The target was Ribosomal protein eL8/eL30/eS12/Gadd45 domain-containing protein.

Target sequence: MNNKDKALNLLGLAQRAGKLVTGQGPVLESIRSKRGYYVILAKDASPRSIKQFTDKCHSYEIALNLDYTSEEISRAIGKNRKSCSLTDRGFAKSFASLHR

Starting nanobody, numbered sequentially along the chain: EVQLVESGGGLVQPGGSLRLSCAASGRTSSNYIDGWFRQAPGQEREFVALIYDDGSFIDYSDSAKGRFTISRDNAKNTVYLQMNSLKPEDTGVYFCAAMDISGSGGLYWGQGTQVTVSS

The predicted pose of the binder on its target:
């Protein structure tokens, strides 16, 4: 299994363990409150969304991943979503290590 | 159909050690992410450790790093958590989890085993 598949499975595990927030509003709030440690945004999100999340993550020094489509993210977490945020430091470190 | 049974919990003094086991049955493939989580009274369940089926990736929460070791015996279909230098804040119910990564999905939880660290 390649690292892309491992990372998507890790998102699924985080969602089911209650360590993932999903949806634009909750994800942006997780950035502002610093409760989110790593953000995943669909690479097929609108240019406006990509700019918004990129600017926000940069300002708050939170990692941003743009490697996955909305379909891949949605299938992994079991909800139709374009964005999610890892709210557990351990899951965030694990996810980051799969993208070096 | 995957069933997970935890064992090895108990009462231990601060500084002591425990080894938790998670015996799995009913697996339809060899490709699982296995992990340990814990839940203290009045708190949310928190991540402790994970290991991929092939052992290629292991990680720990900050609180577990350096004190706990996750391992797997594939012949026995069993995942272990060796917990050393235990502290009162490690007290809680420890759950093992397994996620099928062969394509069908599915996350399975054990019933939990109580760990109490107190003098």
């Amino acid at each position: 299994m390649n690292n892309k598949d491992k990372a998507l499975n890790l998102l699924g595990l985080a969602q089911r363990a209650g360590k993932l927030v999903t949806g634009q509003g909750p994800v942006l709030e997780s950035i502002r409150s610093k409760r989110g440690y790593y953000v995943i945004l669909a690479k097929d999100a609108s240019p406006r969304s990509i700019k918004q999340f990129t600017d926000k993550c940069h300002s708050y020094e939170i990692a941003l991943n743009l490697d996955y489509t909305s379909e891949e993210i949605s299938r992994a977490i079991g909800k139709n979503r374009k964005s999610c945020s890892l709210t557990d430091r351990g899951f965030a470190k694990s996810f980051a290590s799969l993208h070096r | 159909e995957v069933q997970l049974v935890e064992s090895g919990g108990g009462l231990v003094q601060p500084g002591g050690s425990l080894r938790l086991s998670c015996a799995a049955s009913g697996r339809t493939s060899s490709n699982y992410i296995d992990g340990w989580f814990r839940q203290a009274p009045g708190q949310e369940r928190e991540f402790v450790a994970l290991i991929y089926d092939d052992g290629s990736f292991i990680d720990y929460s900050d609180s577990a790093k350096g004190r706990f070791t996750i391992s797997r015996d594939n012949a026995k279909n069993t995942v272990y958590l060796q917990m050393n230098s235990l502290k009162p804040e490690d007290t809680g119910v420890y759950f093992c989890a397994a996620m099928d990564i062969s394509g069908s999905g599915g996350l399975y939880w054990g019933q939990g085993t109580q760990v109490t660290v107190s003098s």

The structures and binding effects described here, however plausible, were computed rather than measured.

The first round made the swaps I33->Y/L50->W in the binder. I33, in CDR1, had packed against the target's N9, while L50, in CDR2, had only grazed target residues L10 and S94. The variant was predicted to be a weaker binder than the starting design. It had no reliable bound pose, and both swaps were dropped. Two larger aromatic side chains may have crowded the interface, although the effect of each could not be separated.

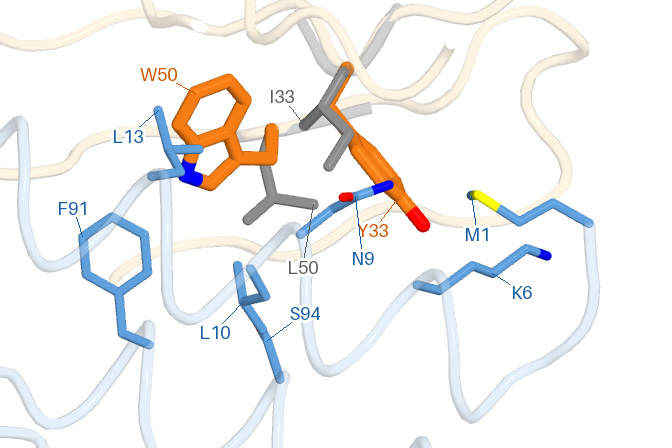
I33->Y/L50->W laid onto the earlier pose near target N9, L10 and S94, with old side chains in gray, new ones in orange and target residues in blue. The close-ups each come from a single predicted structure, whose polar contacts are dashed; a bond that most other predictions lack is treated as absent in the text.

The second round tried Y52->K/S56->A in CDR2. Y52 had rested against the target's M1 and K6 and hydrogen-bonded to the K6 backbone, and S56 had also hydrogen-bonded to K6. With these swaps made, the binder was expected to bind the target less well. The variant could not be placed with confidence, and the starting design was retained. The pair removed hydrogen-bonding groups and brought a positive charge toward a target lysine, and either change could have contributed.

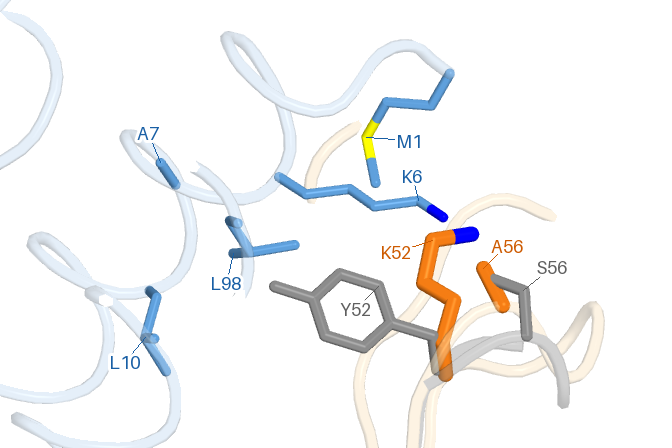
Y52->K/S56->A laid onto the earlier pose near target M1 and K6.

The third round combined I33->F/G105->R. I33 had lain against the target's N9, and G105, in CDR3, had made no lasting contact. With the pair in place, the target was predicted to be engaged better than by the starting design. F33 packed on target N9, L10 and L13, while R105 hydrogen-bonded to N9 and, through a backbone bond, to R16. The ring plausibly covered more nonpolar surface, and the long arginine reached a polar partner that glycine could not. Neither swap could be credited alone, and both were carried forward in the best design so far.

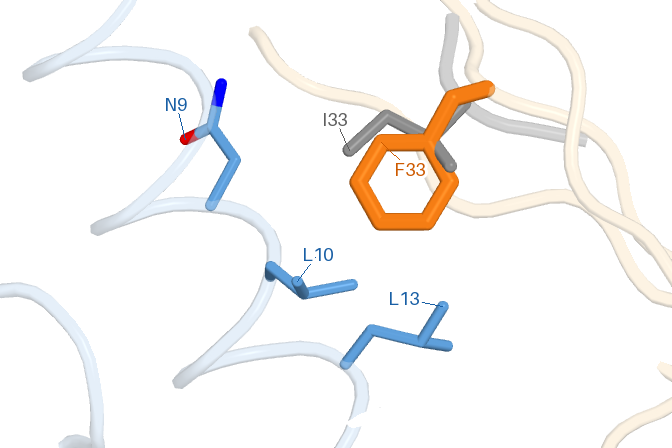
I33->F beside target N9, L10 and L13.

Next came F57->Y, at a CDR2 position that had packed against the target's S94 and L98. Against the best design so far, the swap was predicted to leave a far poorer binder. No dependable pose emerged, so F57 stayed. Tyrosine differs from phenylalanine only by a hydroxyl, which suggested that the tip of the ring sat where there was no room, or no hydrogen-bonding partner, for a polar group.

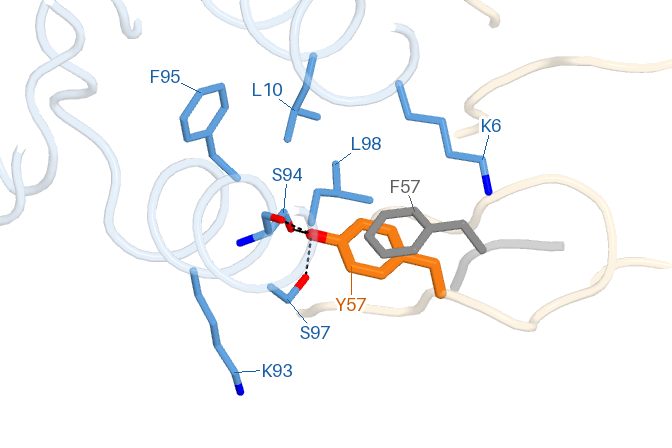
F57->Y among target L10, S94 and L98.

The fifth round made the swap M99->Y in CDR3, where methionine had lain across the target's N9, G12 and L13. Incorporating it was predicted to boost affinity. Y99 packed on target G12, L13 and R16 and hydrogen-bonded to R16, although the binder's F33 lost contact with target L10. Glycine leaves an open patch on a helix, and a flat ring probably suited that patch while also engaging the neighboring arginine. Y99 became part of the best design so far.

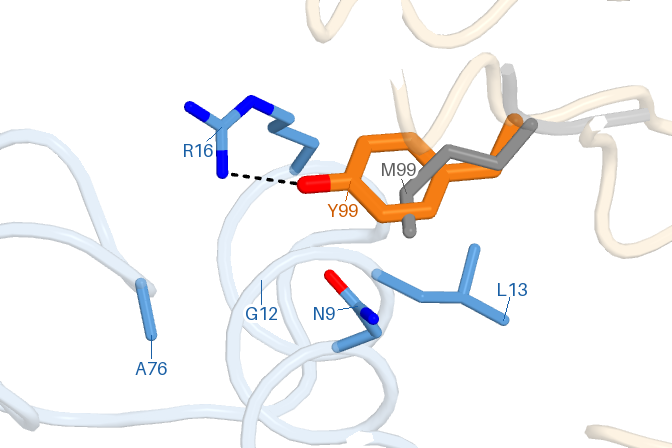
M99->Y beside target N9, G12, L13 and R16.

The sixth round introduced Y52->D, replacing the ring that had rested on the target's M1 and K6. This variant was computed to be a stronger binder than the best design so far. D52 formed a salt bridge with target K6. Elsewhere, the binder's F33 gained contact with target M1 and lost it with L13, and its F57 picked up packing on target S94. Pairing the lysine with an opposite charge apparently outweighed the loss of aromatic packing, and D52 was kept.

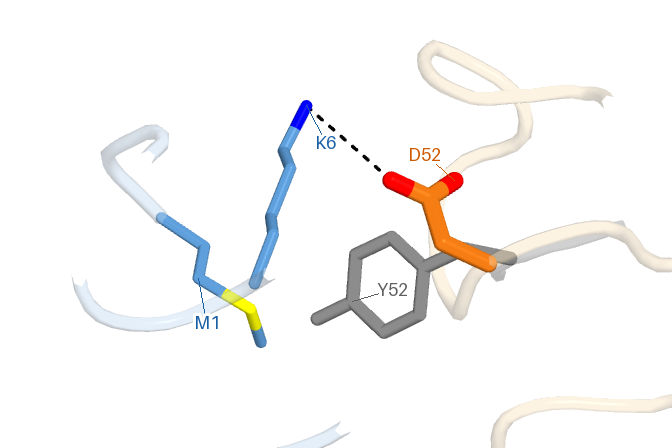
Y52->D beside target M1 and K6.

The seventh round paired S56->T/L107->Y. S56 had hydrogen-bonded to the target's K6, and L107, in CDR3, had nestled against target L13, R16 and A17. With both swaps made, the binder was expected to bind much worse. Its position on the target was uncertain, and neither swap was kept. A tyrosine may have been too bulky for the space that leucine filled, but an effect of the branched threonine could not be excluded.

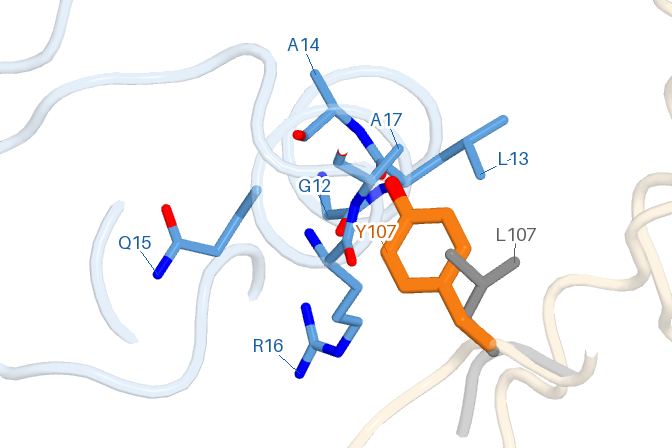
L107->Y laid onto the earlier pose near target L13, R16 and A17.

The eighth round tried Y99->L. The tyrosine at that point spanned the target's N9, G12, L13 and R16 and hydrogen-bonded to R16. With leucine in place, the target was predicted to be engaged far less well than by the best design so far. No trustworthy pose was found, and Y99 remained. Nonpolar character alone seemed insufficient here, since leucine is branched, reaches less far than tyrosine or methionine, and offers no side-chain hydrogen bond.

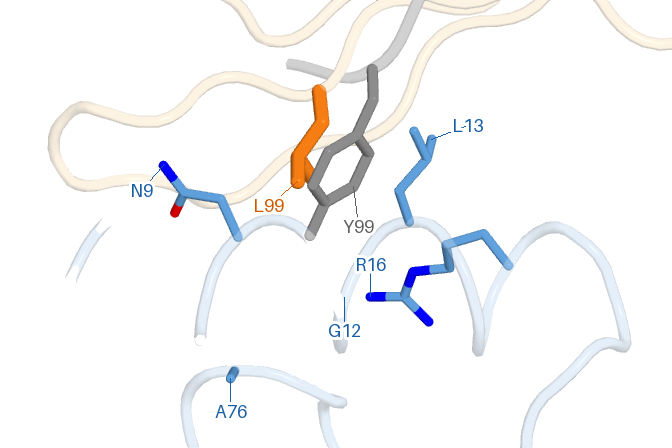
Y99->L beside target N9, G12, L13 and R16.

In the ninth round, I101->G removed a CDR3 side chain that had packed against the target's M1 and N9. The swap was predicted to leave a poorer binder than the best design so far. G101 made no persistent contact. The binder's F33 traded target M1 for L10, its F37 lost target A17, and its Y99 lost the hydrogen bond to target R16. Isoleucine probably steadied the loop in addition to touching the target, and it was retained.

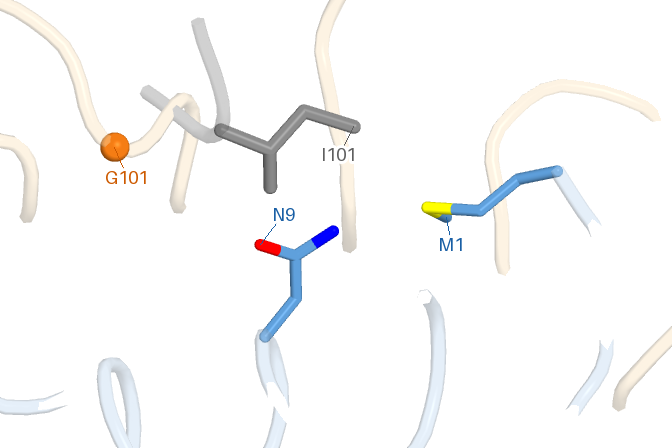
I101->G near target M1 and N9.

The tenth round made the swap I101->L, exchanging the same contact with target M1 and N9 for an isomeric side chain. Incorporating leucine was predicted to reduce affinity sharply. L101 still touched both residues, and the binder's F33 even gained target L10 and L13, but Y99 lost both its packing and its hydrogen bond with target R16. Isoleucine branches closer to the backbone, which may have helped hold CDR3 so that Y99 reached the arginine. The contacts did not fully explain why leucine fared worse than glycine. I101 again stayed.

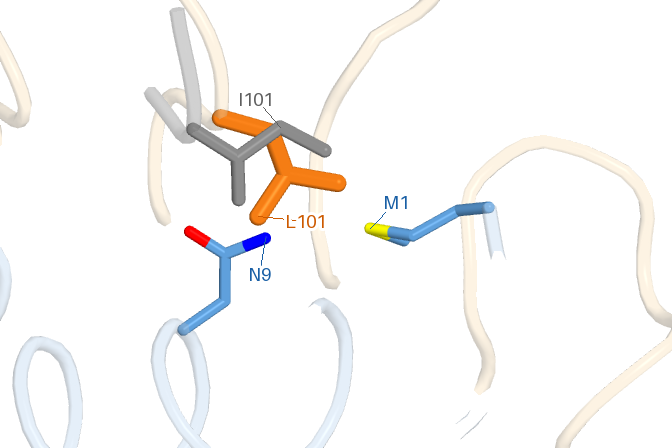
I101->L beside target M1 and N9.

The eleventh round tested S56->N, at the serine that had hydrogen-bonded to the target's K6. The variant was predicted to bind about as well as the best design so far. N56 only brushed K6, so the serine's hydrogen bond appeared dispensable, perhaps because the binder's D52 already paired with that lysine. The swap was not carried forward.

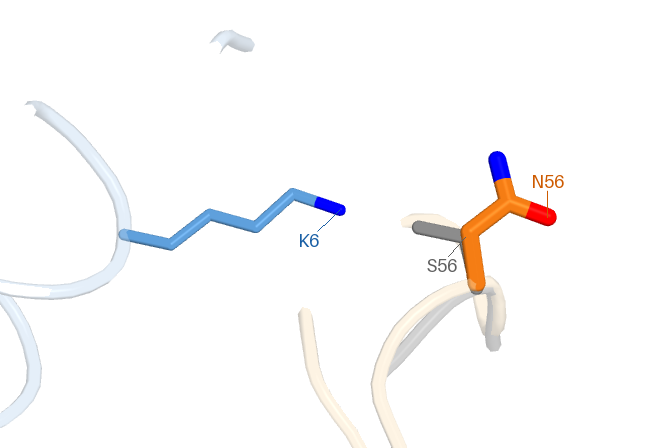
S56->N near target K6.

The twelfth round introduced Y99->R in place of the ring that lay along target N9, G12, L13 and R16 and hydrogen-bonded to R16. With this swap made, the binder was expected to bind far more weakly. The variant gave no convincing pose, and Y99 was kept. Arginine had ample reach, but it would have put a positive charge beside the target's R16 and over a partly nonpolar patch, a likely mismatch on both counts.

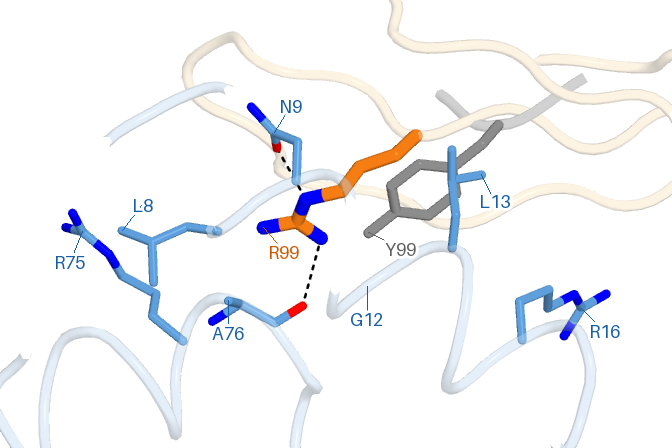
Y99->R among target N9, G12, L13 and R16.

The thirteenth round made the swap D52->K, reversing the charge of a residue that had formed a salt bridge with the target's K6. With lysine in place, predicted engagement of the target was much poorer than with the best design so far. K52 packed on target M1 and the salt bridge was gone. The binder's F33 also lost target M1 and K6, and its F37 lost target A17. Repulsion between the lysines was a likely cause, consistent with the second round, and D52 remained.

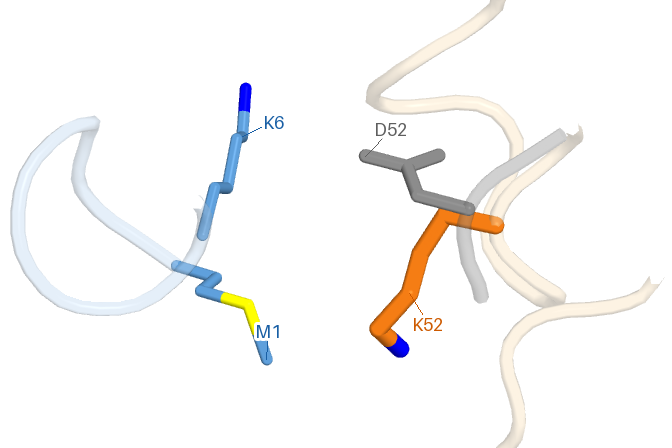
D52->K near target M1 and K6.

The fourteenth round combined D53->S/I101->G. D53, in CDR2, had made only glancing contact with the target's M1, while I101 had packed on M1 and N9. Against the best design so far, the pair was predicted to leave a far poorer binder. S53 had no stable contact, and G101 scarcely reached target N9. The binder's D59 gained a hydrogen bond to the backbone of target S94, but its F33 lost target M1, and the framework salt bridges from E44 to target K19 and from D62 to target K93 disappeared. The decline exceeded that for I101->G alone, suggesting that D53 mattered in this setting more than its slight contact implied. Both swaps were discarded.

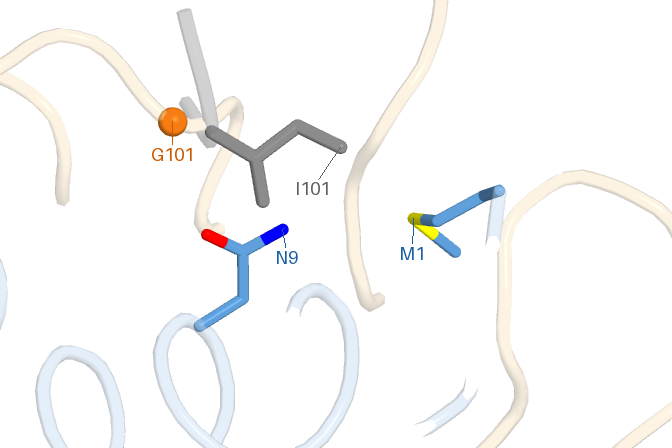
I101->G near target M1 and N9.

The fifteenth round tried S56->I/D59->N in CDR2. S56 had hydrogen-bonded to the target's K6, and D59 had both packed against and hydrogen-bonded to target S94. Incorporating the pair was predicted to raise affinity. I56 hardly touched K6 and N59 kept only the packing on S94, but the binder's D54 gained a salt bridge with target K6. The loop may have settled so that D54 joined D52 at the lysine. Which swap was responsible was unknown, and both entered the best design so far.

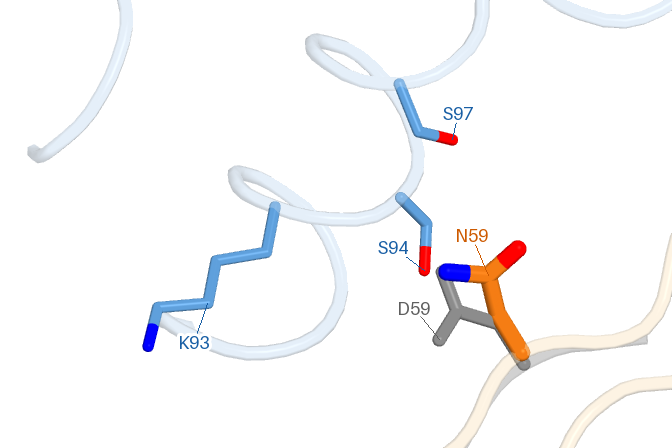
D59->N beside target K93, S94 and S97.

The sixteenth round made the swap L107->E, where leucine had packed against the target's L13, R16 and A17. The variant was computed to be a much weaker binder than the best design so far. It could not be positioned reliably, and L107 stayed. Although target R16 offered an opposite charge, the surface formed by L13 and A17 was nonpolar, and burying a carboxylate there was probably costly.

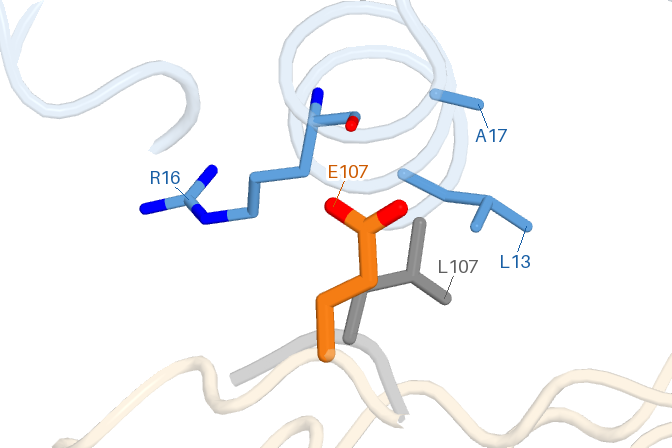
L107->E laid onto the earlier pose near target L13, R16 and A17.

The seventeenth round tried D52->E, lengthening the acid that had been paired with the target's K6. With this swap made, the binder was expected to bind less well. E52 kept the salt bridge, and F33 gained target L10. However, the binder's D54 lost its bridge to target K6, F57 lost target S94, and Y99 lost target N9. The extra methylene probably disturbed the arrangement around the lysine, so D52 was retained.

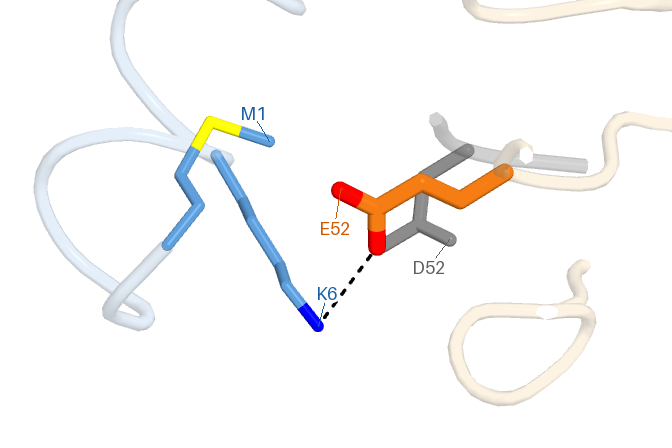
D52->E beside target M1 and K6.

The best design overall came from the fifteenth round and carried I33->F/Y52->D/S56->I/D59->N/M99->Y/G105->R. It had a confidently modelled interface and was predicted to bind far better than the starting design.

Final sequence: EVQLVESGGGLVQPGGSLRLSCAASGRTSSNYFDGWFRQAPGQEREFVALIDDDGIFINYSDSAKGRFTISRDNAKNTVYLQMNSLKPEDTGVYFCAAYDISGSRGLYWGQGTQVTVSS

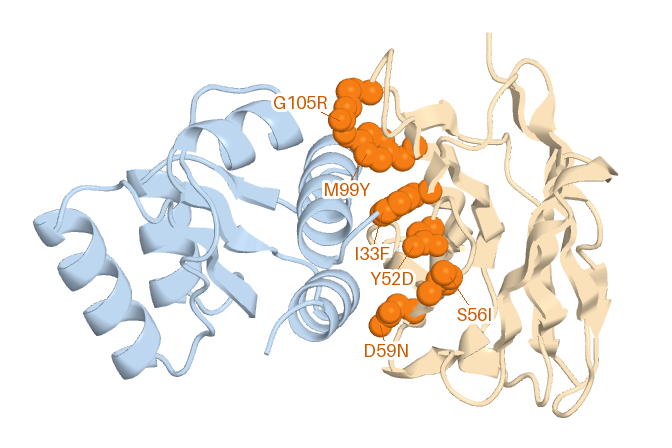
The whole final complex, with the target in pale blue, the binder in pale orange and side chains that differ from the start as orange spheres.

Overall, the predictions favored close packing along the target helix running from K6 to A17, with acidic partners for the surrounding lysines. On the binder, that meant tyrosine at 99 to cover target G12 and L13 and hydrogen-bond to R16, isoleucine at 101 against target M1 and N9, and leucine at 107 against target L13, R16 and A17. F33 and R105, favored as a pair, both met target N9.

Target K6 was best served by a short acid at binder position 52, joined by D54 once I56 and N59 were present. Phenylalanine suited binder position 57, against target L10, S94 and L98. The framework completed the modelled interface, with F37, F47 and W109 covering the patch formed by target A17, G90 and F91, E44 and R45 holding target K19, and D62 pairing with target K93.

The predictions disfavored a positive charge at binder position 52 or 99, an acid at 107, a ring hydroxyl at 57, and leucine at 99 or glycine at 101. Even the conservative swaps D52->E and I101->L lowered predicted binding, so these positions appeared to need a particular length and branching as well as suitable chemistry.